Designing a nanobody against a Papaver stress-inducible protein

This stress-inducible protein from Papaver poses a problem of mixed chemistry. Its site is mostly helical, with leucine, phenylalanine and methionine lying beside charged side chains, so a binder must cover greasy surface without stranding polar groups away from water.

Target sequence, possibly one domain of the protein: MKGAEAFQEKQYSLAALWYSKALEIAPTDATLLSNRSSCHAYKQKGLEALKDATECISLRPDWPKAHYRAGVALSILKMYGKAADAFLKGLKLDPENKELEDAFRMLMKLD

Starting nanobody: QVQLQESGGGLVQPGGSLRLSCAASGTIVGSTAMGWYRQAPGKERELVASIASSGTTEYAESVEGRFTISRDNVKNTLYLQMNSLKPEDTAMYYCRDFNSKSWGQGTQVTVSS

This is the structural model for those sequences.
């Protein structure tokens, strides 16, 4: 998949473009929204990342990855209380999720 | 300015109970995620319990089933009910507002015979 190849090579703008094209064909594909949110997050585009993560949650509210994407986007936006809420929701859904646990602990780490 | 004041610590025998309180000002308890941390002598400060704005709670494995985080939005206060206390729970306990990242000054809990 062209989007995944671009992402693997850290070409996040190109990856986001390919995911956007795929979303024109499959506009309710939560995996594509999650992937595009990640691209935006790597580019520090917090609002764009949050928009995609929020739609991902709307489509799949019980998917821990969707809440992880929202938490990351909210962290970029410096909305730390809301970011913590998102990570905690993901951990409620999947208590053994290492990715979520690491993100939550990093958010809460002492400076 | 967010200000957090912990209270309720003390000396207790193993198996005993304590309830910690965290009075908040400058923020509304329940409007943001909050949590309790502890720091034992010579150890890093660790998160032991958290509560999301939705009321969803999370616990460290070492305290699950023994500690209960809760809040009273009318009193603007966060609580930690600690039951079945063990010597390993001896630490300074801190509440934290996750949005502002503000800390309280802490309250000492000592569990010993």
């Amino acid at each position: 998949m062209k989007g995944a190849e671009a992402f693997q090579e850290k070409q996040y703008s190109l990856a986001a473009l390919w995911y956007s094209k795929a979303l024109e064909i499959a506009p309710t594909d939560a995996t594509l929204l999650s992937n595009r949110s990640s691209c935006h997050a790597y580019k520090q585009k917090g609002l764009e990342a949050l928009k995609d993560a929020t739609e991902c949650i709307s489509l799949r509210p019980d998917w821990p990855k969707a809440h992880y994407r929202a938490g990351v986007a909210l962290s970029i936006l410096k909305m730390y209380g809301k970011a913590a809420d998102a990570f905690l929701k993901g951990l409620k859904l999947d208590p053994e999720n290492k990715e979520l646990e690491d993100a939550f602990r990093m958010l809460m780490k002492l400076d | 300015q967010v200000q957090l004041q912990e209270s309720g610590g003390g000396l207790v025998q193993p198996g005993g109970s304590l309830r910690l309180s965290c009075a908040a000002s400058g923020t509304i308890v329940g409007s943001t995620a909050m949590g309790w941390y502890r720091q034992a002598p010579g150890k890093e400060r660790e998160l032991v319990a958290s509560i999301a704005s939705s009321g969803t709670t999370e616990y460290a494995e070492s305290v699950e089933g023994r500690f209960t985080i809760s809040r009273d939005n009318v009193k603007n206060t966060l609580y930690l009910q600690m039951n079945s206390l063990k010597p390993e729970d001896t630490a300074m306990y801190y509440c934290r507002d996750f949005n502002s990242k503000s800390w309280g000054q802490g309250t000492q809990v000592t569990v010993s015979s």

Every structure and outcome here comes from computational prediction, and none has been confirmed by experiment. Residues are numbered sequentially along each chain, without an antibody numbering scheme. Mutations are always in the binder, and each candidate is made from and compared with the reference, the best design so far.

Problem: What does S53->R do in CDR2?

Solution: It is predicted to destabilize the complex greatly. S53 hydrogen-bonds to target D85 through both backbone and side chain, whereas the mutant has no reliable pose. Although arginine complements the aspartate's charge, it is probably too long for this close pairing.

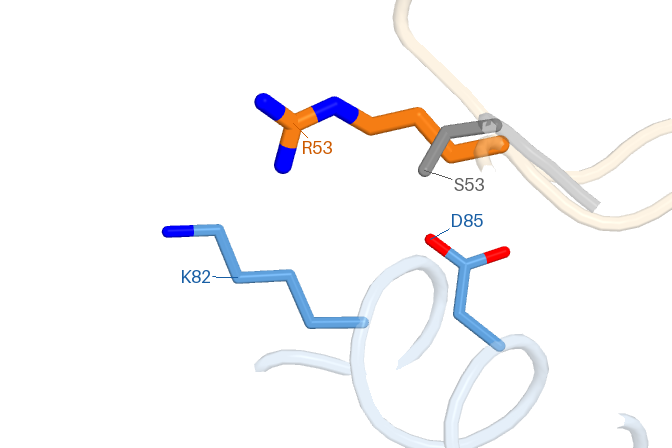
S53->R is shown near target K82 and D85, with the old side chain gray, the new one orange and target residues blue. In every panel, a dashed line is a polar contact in that particular model; only those that persist from model to model count as bonds in the text.

Problem: How does F98->Y fare in CDR3?

Solution: This candidate is predicted to bind worse. F98 rests against target A84, F104 and M108, and with tyrosine the binder's placement becomes uncertain. The added hydroxyl may lack a partner in this nonpolar patch.

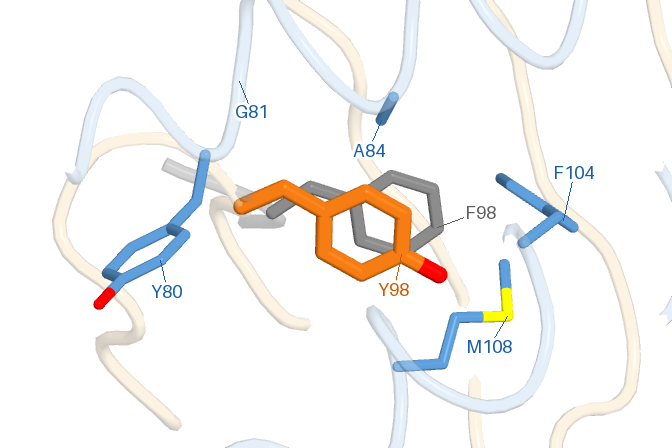
F98->Y appears with target Y80, A84, F104 and M108.

Problem: What about F98->W?

Solution: Predicted binding is much worse, and no dependable arrangement emerges. The larger indole plausibly overfills the space that phenylalanine occupies among target A84, F104 and M108.

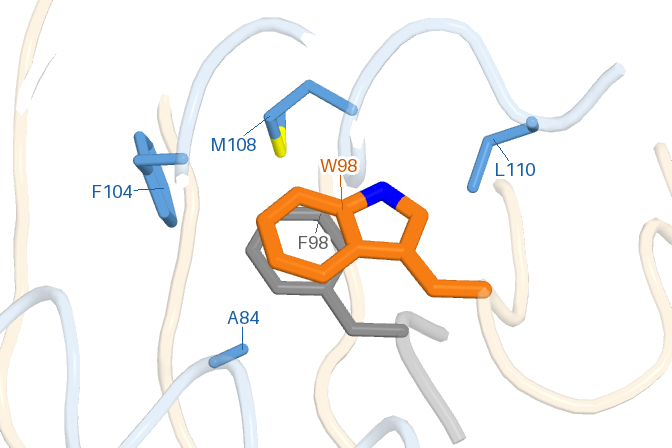
F98->W is drawn beside target A84, F104, M108 and L110.

Problem: What follows from A33->T/A52->W, in CDR1 and CDR2?

Solution: The pair is predicted to destabilize the complex severely. A33 only grazes target G81, A84, D85 and L88, while A52 lies against target D85 and L88. The candidate cannot be placed with confidence, perhaps because one or both larger side chains crowd the helix.

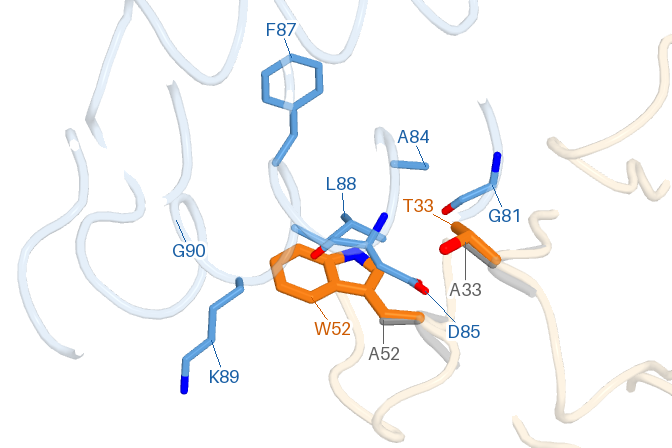
A33->T/A52->W is laid onto the earlier pose near target G81, A84, D85 and L88.

Problem: How does S53->K/K101->M compare?

Solution: It is predicted to bind far worse, with no trustworthy pose. In the reference, S53 bonds to target D85, and K101 in CDR3 touches target Y80 and hydrogen-bonds to the backbone of target L107. Losing either polar link could be responsible.

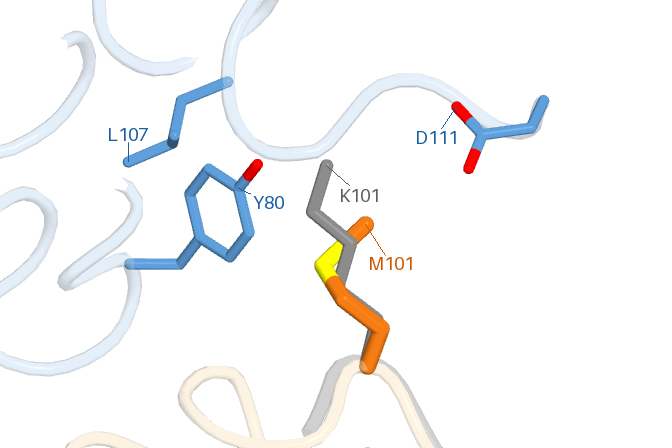
K101->M is overlaid on the earlier pose with target Y80, L107 and D111.

Problem: What is the effect of R96->H in CDR3?

Solution: A large destabilization is predicted, and the binding geometry is unresolved. R96 donates a hydrogen bond to the backbone of target M108, which histidine is probably too short to reach.

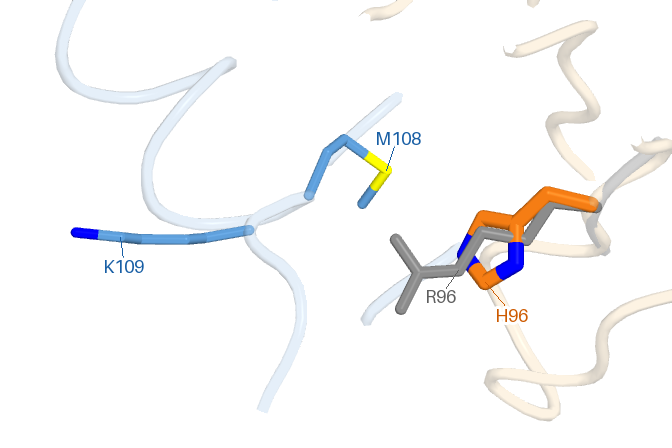
R96->H is set on the earlier pose beside target M108 and K109.

Problem: What happens with S50->L/A52->N in CDR2?

Solution: Binding is expected to be much worse. Both small original residues contact target L88, and A52 also meets target D85. The candidate has no clear pose, which may reflect too much bulk at either position.

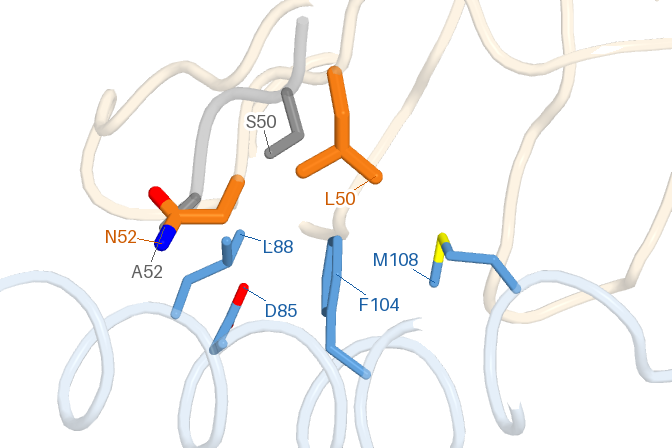
S50->L/A52->N appears with target D85, L88, F104 and M108.

Problem: And S50->P alone?

Solution: This mutation is predicted to stabilize the complex and is carried into the reference. Proline keeps serine's contact with target L88 and adds target F104. Its compact nonpolar ring seems to suit these hydrophobic neighbours better than a hydroxyl does.

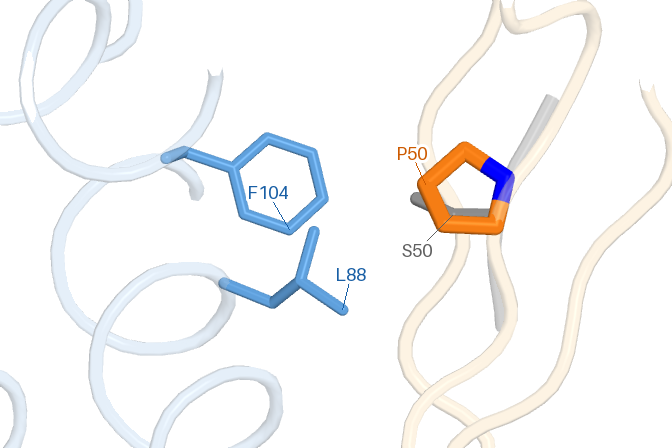
S50->P is shown with target L88 and F104.

Problem: How does A33->H/N99->Y perform?

Solution: It is predicted to bind far worse. A33 skims target G81, A84 and D85, while N99 in CDR3 sits against target G81 and hydrogen-bonds to its backbone. No convincing pose remains, possibly because rings obstruct the close approach that glycine allows.

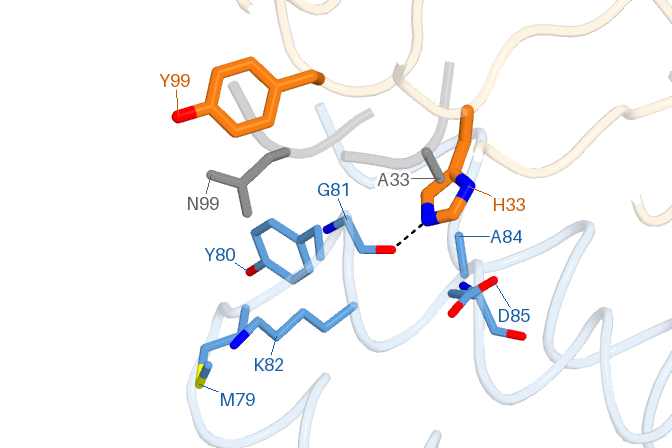
A33->H/N99->Y is drawn near target Y80, G81, A84 and D85.

Problem: What does K101->R change?

Solution: The candidate is predicted to bind better and becomes the reference. Lysine at this stage contacts only target Y80. Arginine also reaches target L110, and the binder's framework L47 gains contact with target M108. The broader guanidinium group may supply more packing surface while preserving the charge.

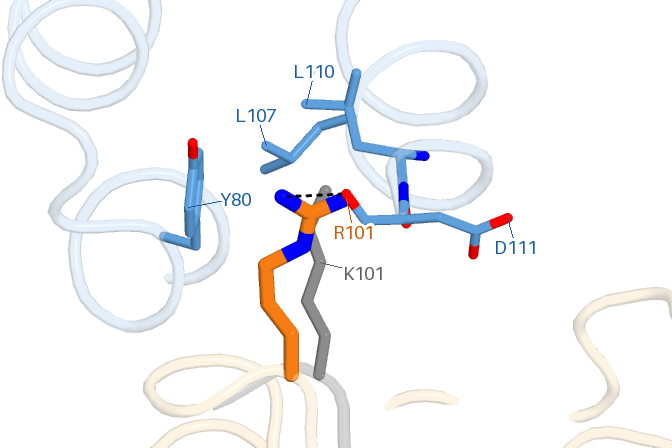
K101->R appears beside target Y80, L107, L110 and D111.

Problem: What comes of A33->P/S53->Y?

Solution: Together they are predicted to destabilize the complex greatly, leaving its geometry uncertain. A33 makes only glancing contacts, whereas S53 bonds twice to target D85. Losing the serine is a plausible cause, though this pair does not isolate it.

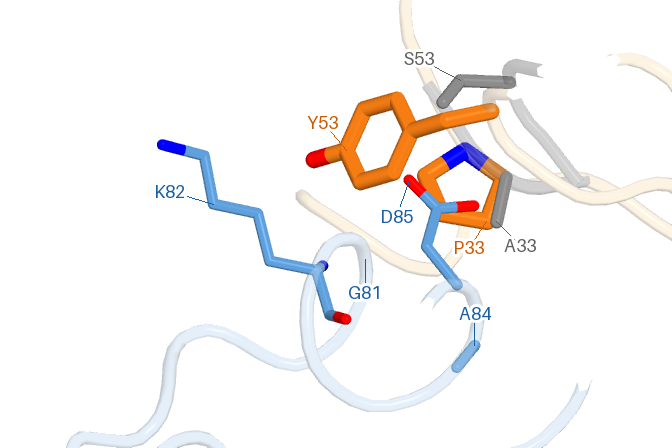
A33->P/S53->Y is laid onto the earlier pose with target G81, K82, A84 and D85.

Problem: How does F98->L fare?

Solution: Predicted binding is worse. Phenylalanine now touches target A84 and M108, and leucine retains only M108. The binder's framework Y37 gains packing against that methionine, apparently too little to compensate.

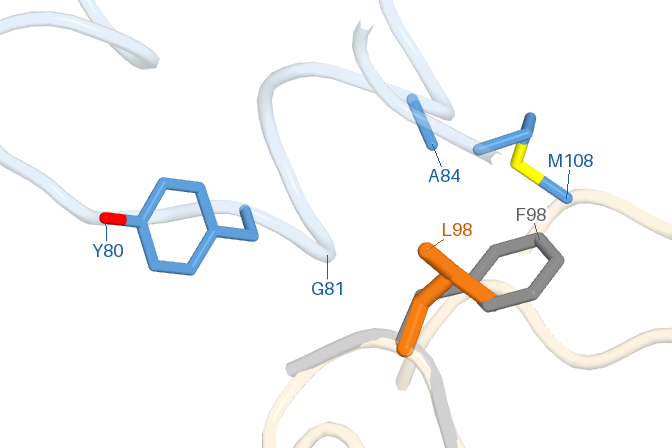
F98->L is shown among target Y80, G81, A84 and M108.

Problem: What about R96->L?

Solution: It is predicted to destabilize the complex sharply. R96 hydrogen-bonds to the backbone of target M108 and L110, while leucine, with no side-chain donor, makes no lasting contact. Binder Y37 also loses its bond to the backbone of target M108, suggesting that arginine supports a small polar network.

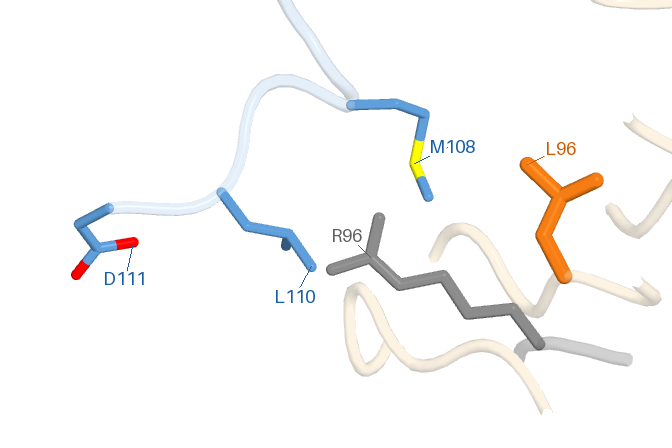
R96->L is drawn with target M108, L110 and D111.

Problem: Where does R96->E/R101->Y lead?

Solution: This candidate is predicted to bind much worse and has no reliable placement. It replaces both the arginine bonded to the backbone of target M108 and L110 and the one lying against target Y80 and L110. Glutamate cannot donate those bonds and might repel target D111.

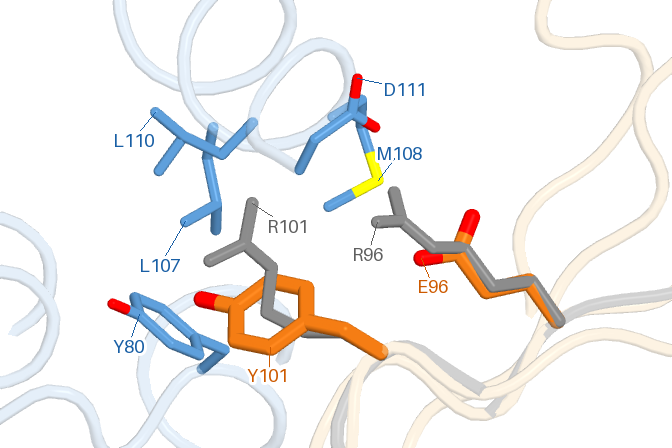
R96->E/R101->Y is overlaid on the earlier pose near target Y80, M108, L110 and D111.

Problem: What results from N99->V/R101->A?

Solution: The complex is predicted to be far less stable, with no settled pose. Valine lacks the amide that bonds to target G81, and alanine is probably too short to span target Y80 and L110. Either loss may contribute.

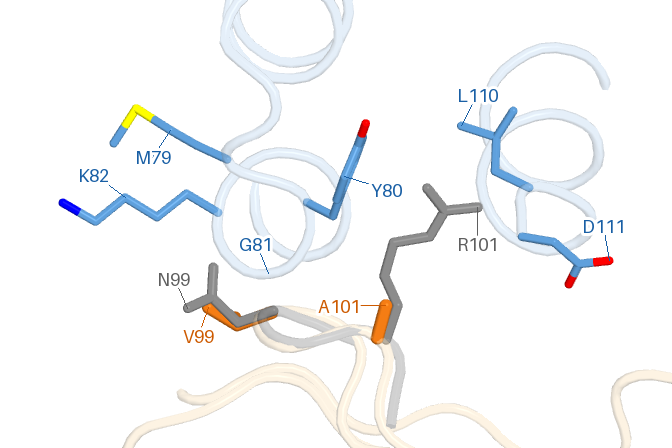
N99->V/R101->A is set on the earlier pose beside target Y80, G81, L110 and D111.

Problem: How does A33->P/T56->I compare?

Solution: The pair is predicted to stabilize the complex, and both mutations are kept. P33 presses against target G81, A84 and D85, which alanine only brushes. In CDR2, I56 retains threonine's contact with target K92 and adds target L88 and K89, plausibly using the lysines' hydrocarbon stems. Both positions gain packing, so the credit cannot be divided.

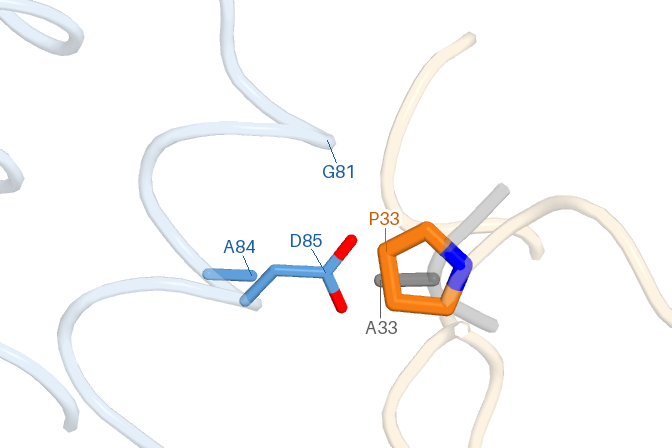
A33->P appears with target G81, A84 and D85.

Problem: What does E58->F/F98->I do?

Solution: It is predicted to bind better and becomes the reference. E58 in CDR2 touches target L91 but lies near the like-charged target E101. F58 removes that charge and covers target L88, L91 and K92. I98 keeps target M108 but loses target A84, as leucine does, so the gain may come from position 58, although no candidate tests E58->F alone.

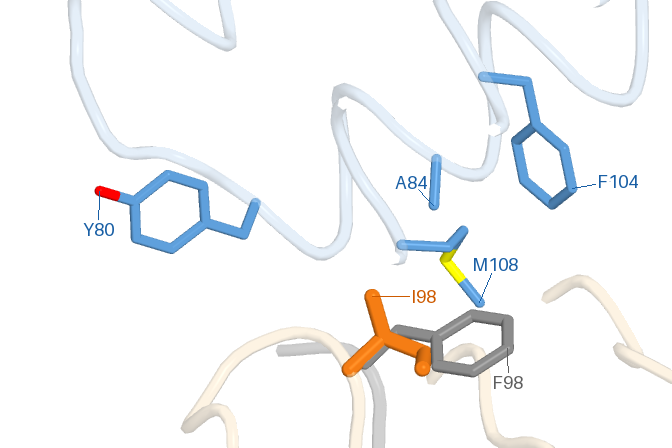
F98->I is shown beside target Y80, A84, F104 and M108.

Problem: What is the effect of P33->L?

Solution: Much worse binding is predicted, and the pose becomes doubtful. Proline already fits against target G81, A84 and D85. Leucine probably needs more room, and it also gives up proline's restraint on the loop.

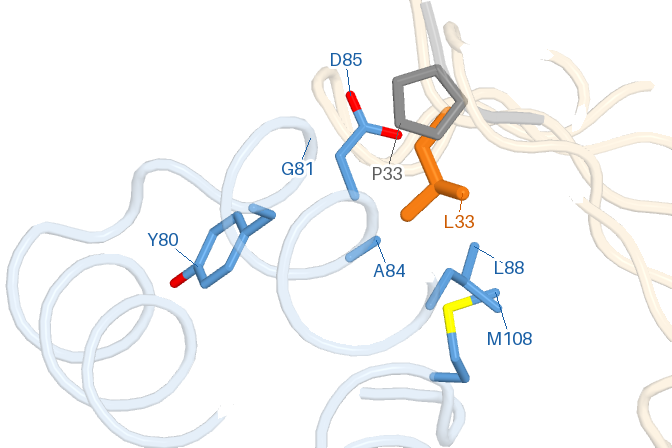
P33->L is laid onto the earlier pose near target G81, A84, D85 and L88.

Problem: How does F58->W perform?

Solution: Predicted stability is essentially unchanged, so the reference keeps F58. Tryptophan still touches target L88 but trades target L91 and K92 for F104 and R105, while binder A52 gains contact with target D85. These changes appear to balance.

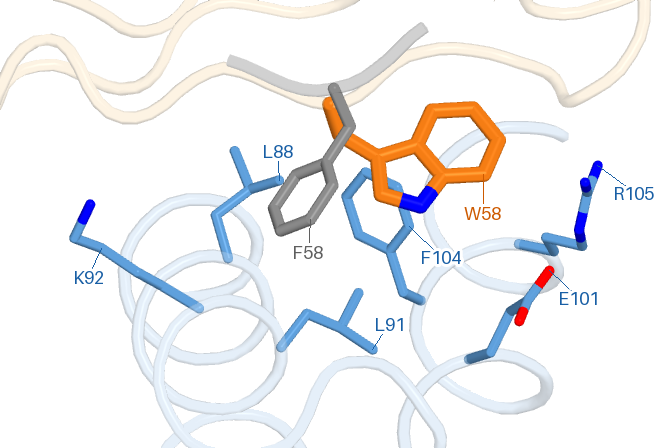
F58->W is drawn with target L88, L91, K92, F104 and R105.

The best design carries A33->P/S50->P/T56->I/E58->F/F98->I/K101->R. It is predicted to bind far better than the starting nanobody, and its interface is modelled with confidence.

Final sequence: QVQLQESGGGLVQPGGSLRLSCAASGTIVGSTPMGWYRQAPGKERELVAPIASSGITFYAESVEGRFTISRDNVKNTLYLQMNSLKPEDTAMYYCRDINSRSWGQGTQVTVSS

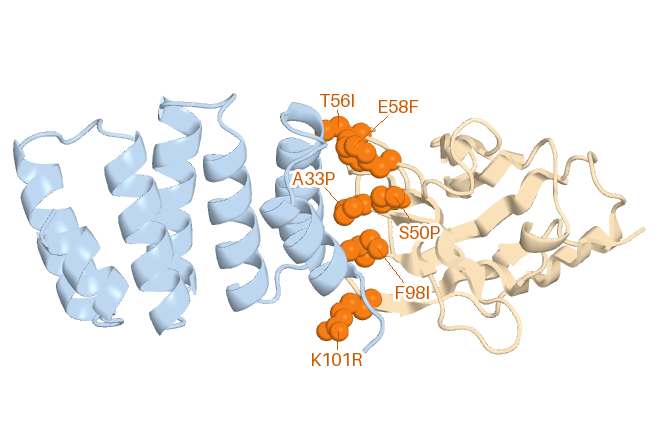
The final complex shows the target in pale blue and the binder in pale orange, with side chains that differ from the start as orange spheres.

The predictions favor a binder that lays nonpolar side chains along the target's helices. Compact residues suit the close approaches, with P33 against target G81, A84 and D85, P50 against target L88 and F104, and A52 against target L88. Larger hydrophobes, I56 and an aromatic residue at 58, extend the cover around target L88. Framework L47 and I98 meet target M108, though isoleucine is supported only alongside F58, and phenylalanine outperforms every lone replacement tried at 98.

Around this packing, the predictions favor well-placed hydrogen bonds: S53 to target D85, N99 to the backbone of target G81, and Y37 and R96 to the backbone of target M108. Arginine suits both 96 and 101, and in the final model R96 forms a salt bridge with target D111 while R101 bonds to target Y80. The changes to avoid are replacing R96, putting a long side chain at 53, and using leucine at 33 or a ring larger than phenylalanine's at 98. Enlarging A52 and replacing N99 also look unfavorable, although that evidence comes only from paired mutations.